Student: The target is a TfoX/Sxy family transcriptional regulator from Knoellia remsis: MPGVPVRGTMARMAYDEVLAQRVREIVGGDPDVTERKMFGGLGFMFGGSMGVAAASRGALMVRVDPEESEALTARAGVERMEMKGRSMAGWLLVDQSVLEGDAALEEWVERGADFARSLPPKE

The starting nanobody, numbered sequentially, is: QVQLVESGGGLVQPGGRLRLSCAASGFTTDNILFQWYRQSPGTERELVAAIWAAIGMTDYGDSVKGRFTISRDNAKTTVYLEMNSLKPEDTATYYCSADDGYGGYWGRGTQVTVSS

Tutor: All structures and outcomes here are computed rather than measured, with each effect resting on how a predicted interface is rated.

Student: Is L33M+D59E predicted to bind worse than the starting design?

Tutor: Yes, worse. The binder's Leu33 in CDR1 rests against target Met38 and Phe39, while its Asp59 in CDR2 touches Phe39 and hydrogen-bonds to that residue's backbone. Longer side chains may disturb this fit, but the variant has no reliable pose to show it.

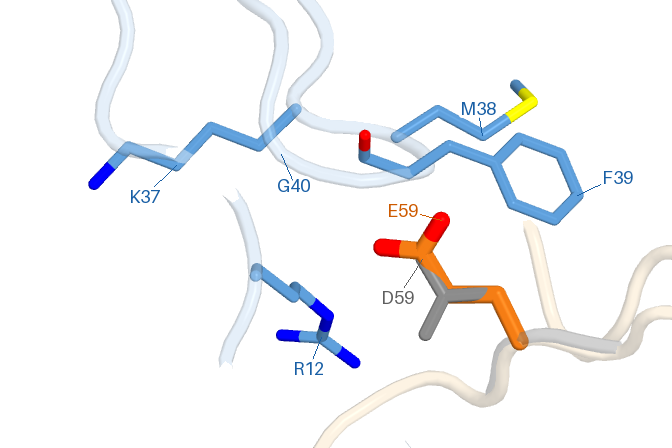
D59E overlaid on the earlier pose near target Met38 and Phe39, with the old side chain gray, the new orange and target residues blue. Here and below, any dashes link polar atoms that lie close in one sampled model; the description keeps to bonds found in a majority of the models.

Student: Is A54E+I55D a stronger or weaker binder?

Tutor: Weaker, by prediction, with no settled pose. In CDR2, Ala54 lies against target Arg86, and Ile55 against Met83 and Lys84. Acids might seem suited to those basic neighbors, but they may sacrifice nonpolar packing.

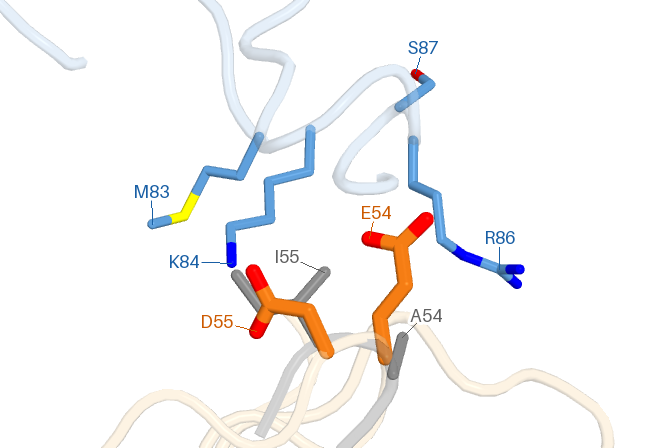
A54E+I55D overlaid on the earlier pose beside target Met83, Lys84 and Arg86.

Student: Does N31D+G101D improve recognition of the target?

Tutor: No, predicted recognition worsens, and the placement is uncertain. Binder Asn31 hydrogen-bonds to the backbone of target Ser87 and contacts Met88; Gly101 in CDR3 skims Arg63 and Pro66. Either new charge could be costly to bury.

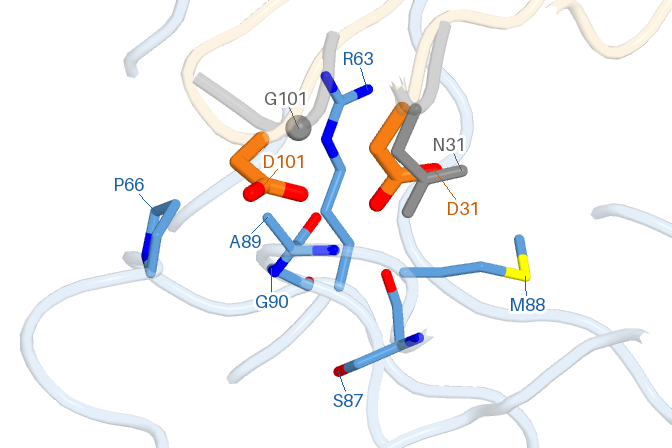
N31D+G101D overlaid on the earlier pose near target Arg63, Pro66, Ser87 and Met88.

Student: Is binding diminished with W52Y+A54W?

Tutor: Yes, it is expected to be. Trp52 in CDR2 spans target Phe39, Met83 and Met88. Tyrosine shrinks that ring, while tryptophan adds bulk beside target Arg86. Without a dependable pose, neither can be singled out.

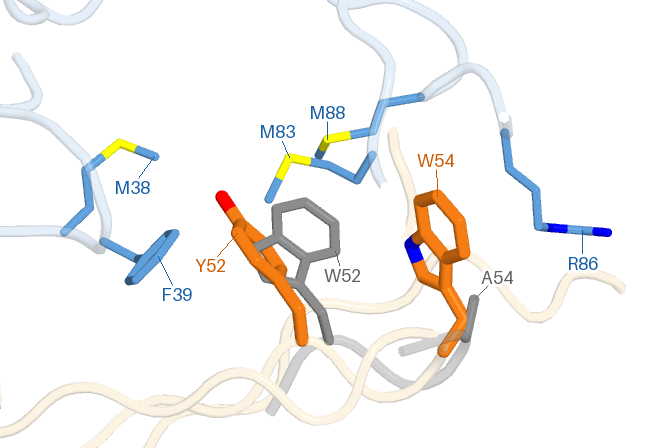
W52Y+A54W beside target Phe39, Met83, Arg86 and Met88.

Student: Could W52V+G101A give a tighter hold?

Tutor: Yes, a tighter predicted hold, making this the current lead. Val52 keeps only target Phe39, and Ala101 lightly brushes Arg63, Pro66, Phe115 and Leu119. Elsewhere, binder Asp99 switches its salt bridge from Arg63 to Lys122, Ser97 gains a hydrogen bond to Lys122, and Asn31 trades the Ser87 backbone for that of Ala89. The binder may be reseating itself, through either mutation or both.

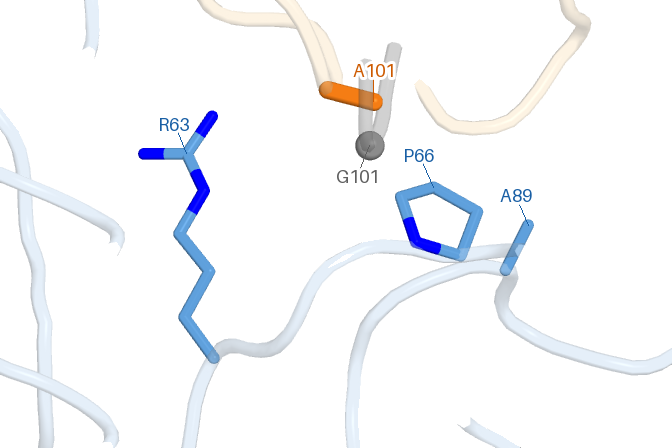
G101A near target Arg63, Pro66 and Ala89.

Student: Does D99S bind worse than the current lead?

Tutor: Yes, far worse in the prediction, with no trustworthy pose. Serine cannot supply the salt bridge from CDR3 to target Lys122. As the only mutation, it suggests that this charge pairing matters.

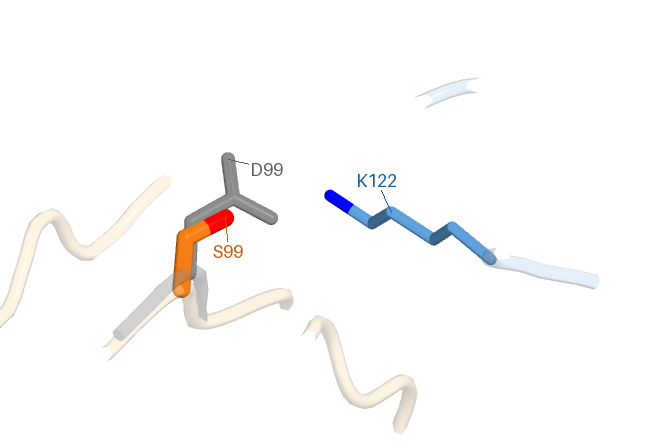
D99S overlaid on the earlier pose beside target Lys122.

Student: Which describes Y105M, stronger or weaker?

Tutor: A stronger predicted binder, and it becomes the current lead. Tyrosine and methionine at this CDR3 position both just graze target Lys122, and binder Asn31 loses its bond to Ala89. The contacts don't explain the gain.

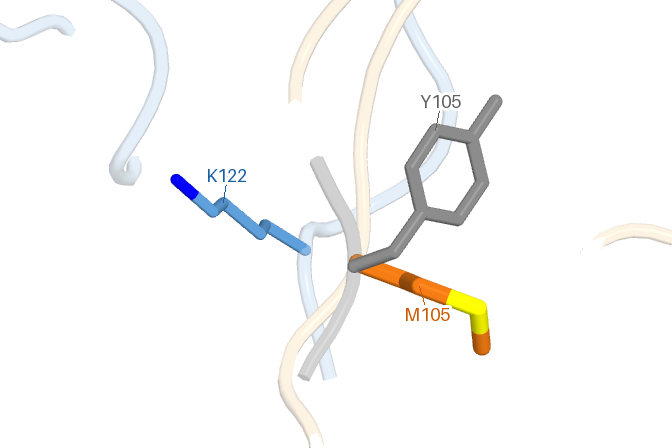
Y105M beside target Lys122.

Student: Does V52L+G104S confer better recognition?

Tutor: No, modelled recognition falls sharply, and no clear pose emerges. Val52 sits against target Phe39, and Gly104 in CDR3 is at the edge of Lys122. Leucine may fit less well, or the loop may need glycine's flexibility.

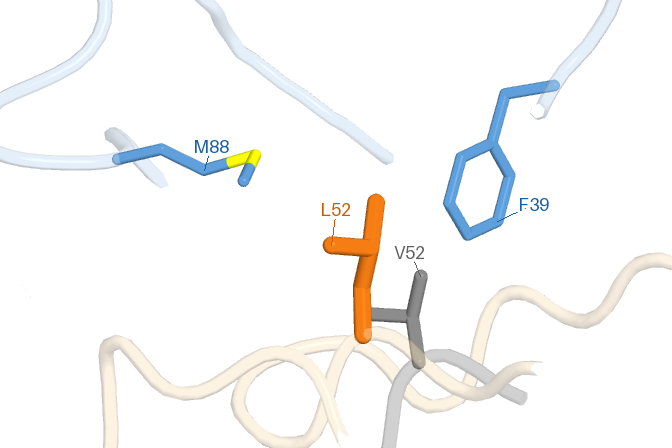
V52L near target Phe39 and Met88.

Student: Does N31H+A101K diminish binding?

Tutor: Yes, greatly, according to the prediction, which finds no firm placement. In the current lead, Asn31 is modelled against target Ser87 and Met88, while Ala101 meets Pro66 and bonds through its backbone to Arg63. Histidine may crowd the first site, and lysine brings positive charge near an arginine.

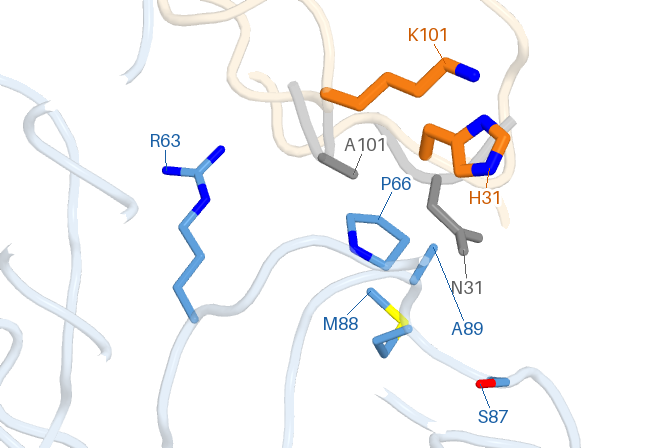
N31H+A101K overlaid on the earlier pose near target Arg63, Pro66, Ser87 and Met88.

Student: Might D30L+L33M tighten the hold?

Tutor: No, the computed hold is much looser. Asp30 in CDR1 forms a salt bridge with target Arg86, whereas Leu30 finds no lasting partner. Binder Ala54 also loses Arg86, though Met57 gains Lys84. Met33 still contacts Met38 and Phe39, so the lost bridge is the likelier cause, although it isn't isolated.

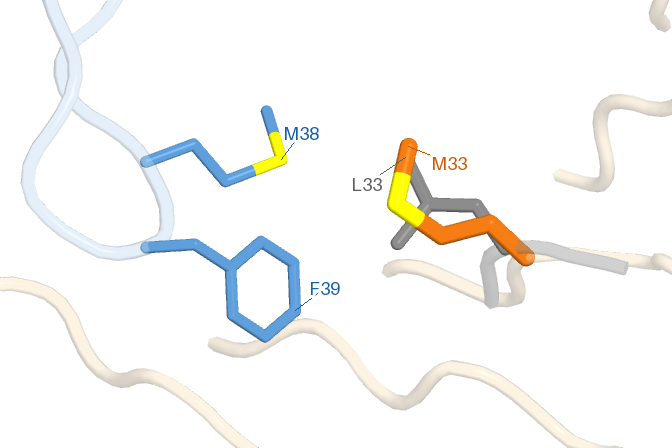
L33M against target Met38 and Phe39.

Student: Is I55T+S97D worse at binding?

Tutor: Yes, it is predicted to be worse. Thr55 retains target Met83, Lys84 and Arg86, and Asp97 turns a hydrogen bond with Lys122 into a salt bridge. Binder Met57 picks up Lys84, while Trp106 loses Glu123. Perhaps threonine offers too little nonpolar surface, or a second acid beside Asp99 is unfavorable.

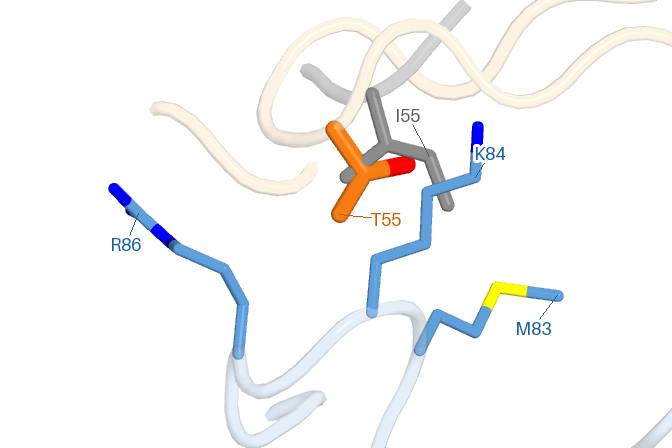
I55T beside target Met83, Lys84 and Arg86.

Student: Is D59L+G104S stronger or weaker than the current lead?

Tutor: Much weaker, as modelled, with no convincing pose. Asp59 here pairs with target Arg12 as well as bonding to the Phe39 backbone, and leucine can do neither. G104S, near target Lys122, may also contribute.

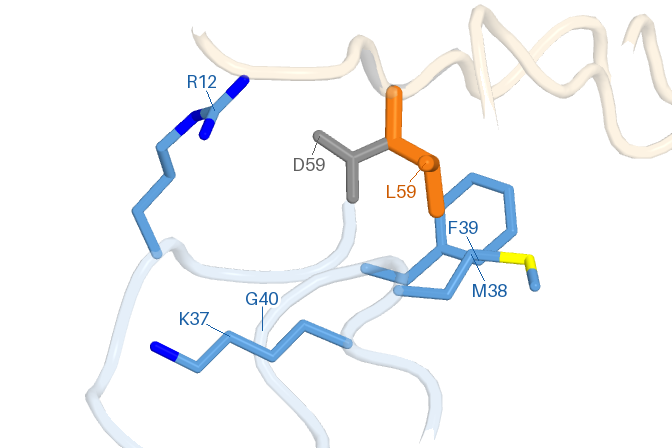
D59L overlaid on the earlier pose near target Arg12 and Phe39.

Student: Does L33V improve recognition?

Tutor: No, predicted recognition is about the same, so the current lead stays. Valine loses target Met38 and hardly reaches Phe39, suggesting that leucine's packing there is not essential.

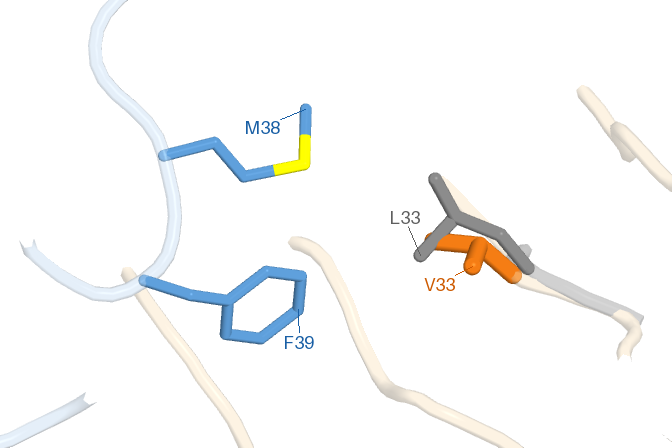
L33V near target Met38 and Phe39.

Student: Is binding diminished in the G104W design?

Tutor: Yes, a large drop is predicted, and the pose is unresolved. Gly104 scarcely contacts target Lys122, so its value may lie in leaving room or letting CDR3 bend. Either would also fit the two G104S designs.

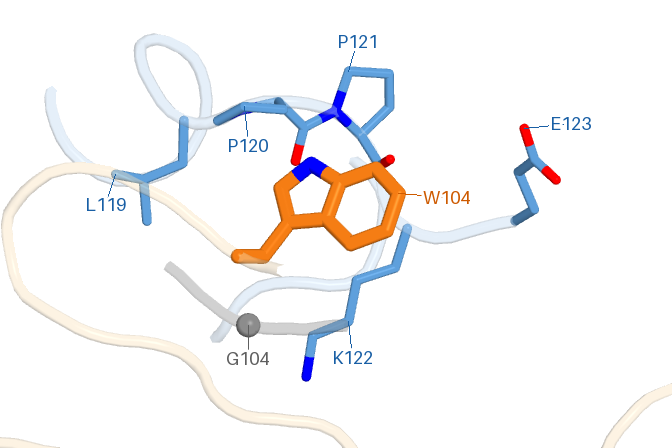
G104W near target Leu119 through Glu123.

Student: Could D59N strengthen the grip?

Tutor: No, the expected grip is far looser, with no assured placement. Asparagine has aspartate's size but lacks the charge to pair with target Arg12, and may bond less well to the Phe39 backbone. Since the design carrying glutamate also fell behind, both charge and length may matter.

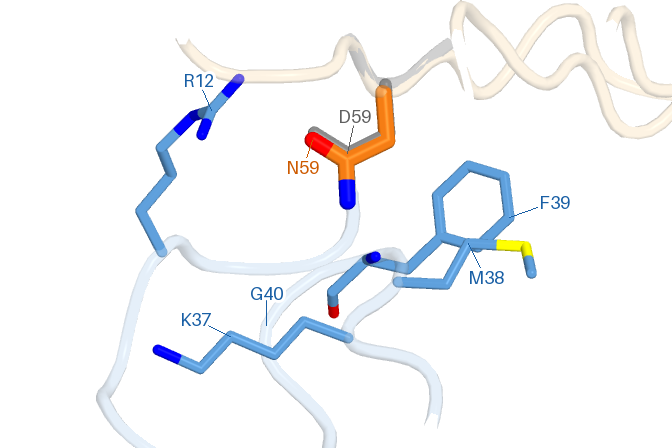
D59N overlaid on the earlier pose near target Arg12 and Phe39.

Student: Does I55N+Y102R bind worse?

Tutor: Yes, far worse by prediction, and its pose is unreliable. Ile55 lies along target Met83, Lys84 and Arg86, and Tyr102 in CDR3 rests on Pro66. Both replacements are more polar and may weaken that packing.

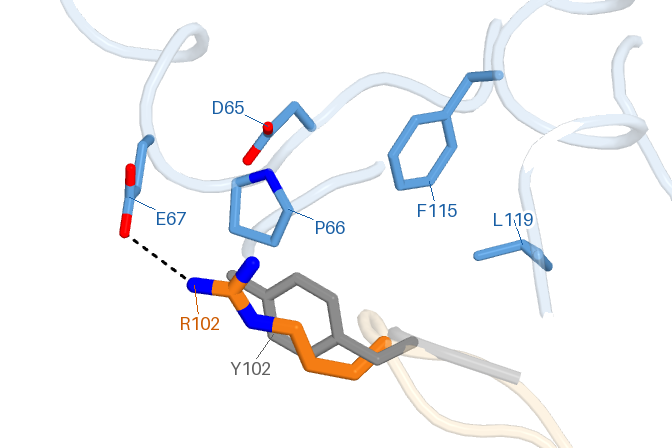
Y102R near target Asp65, Pro66 and Phe115.

Student: Which better describes L33F+S97T, a stronger binder or a weaker one?

Tutor: Stronger, as computed, so both mutations are kept. Phe33 holds target Met38 and Phe39 and reaches Met1. Thr97 preserves the hydrogen bond to Lys122 and adds packing against it, while binder Gln35 gains Met38. Extra nonpolar contact plausibly helps, but the credit cannot be divided.

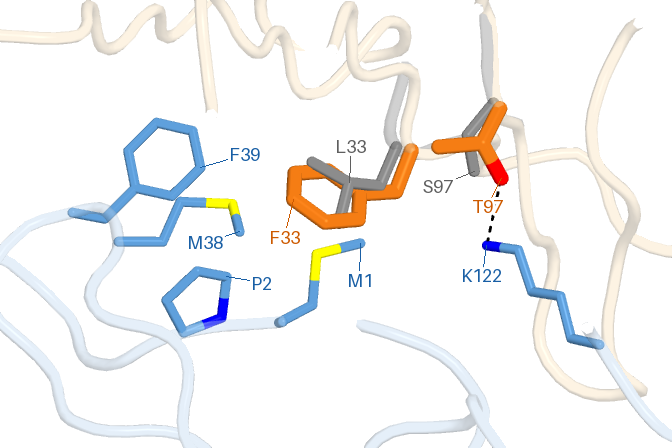
L33F+S97T near target Met1, Met38, Phe39 and Lys122.

Student: Which design is best overall?

Tutor: That last one, carrying L33F+W52V+S97T+G101A+Y105M. It is predicted to bind far better than the start, with moderate confidence in its interface: QVQLVESGGGLVQPGGRLRLSCAASGFTTDNIFFQWYRQSPGTERELVAAIVAAIGMTDYGDSVKGRFTISRDNAKTTVYLEMNSLKPEDTATYYCTADDAYGGMWGRGTQVTVSS

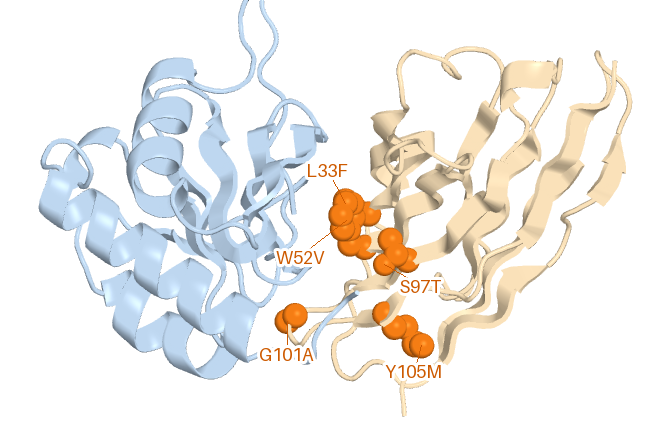
The final complex, with the target pale blue, the binder pale orange and side chains that differ from the start as orange spheres.

Student: What does this target want from a binder?

Tutor: The predictions favor nonpolar cover for target Met38 and Phe39, supplied by binder Phe33, Ala50, Val52 and Met57, with Ile55 along Met83, Lys84 and Arg86. They favor precisely placed aspartates: Asp59 at the Phe39 backbone, Asp99 at Lys122 and probably Asp30 at Arg86. In the best design, Thr97 and Trp106 also flank Lys122, small Ala101 and aromatic Tyr102 meet Pro66, and framework Tyr37 bonds to Arg36. Methionine is preferred to tyrosine at binder position 105, for unclear reasons.

The clearest things to avoid are removing the charge at binder position 59 or 99 and putting bulk at Gly104. Polar residues at 55 and charged ones at 101 also look unfavorable, though that evidence comes only from paired mutations. Adding an acid near a basic target residue is no guarantee of a predicted gain.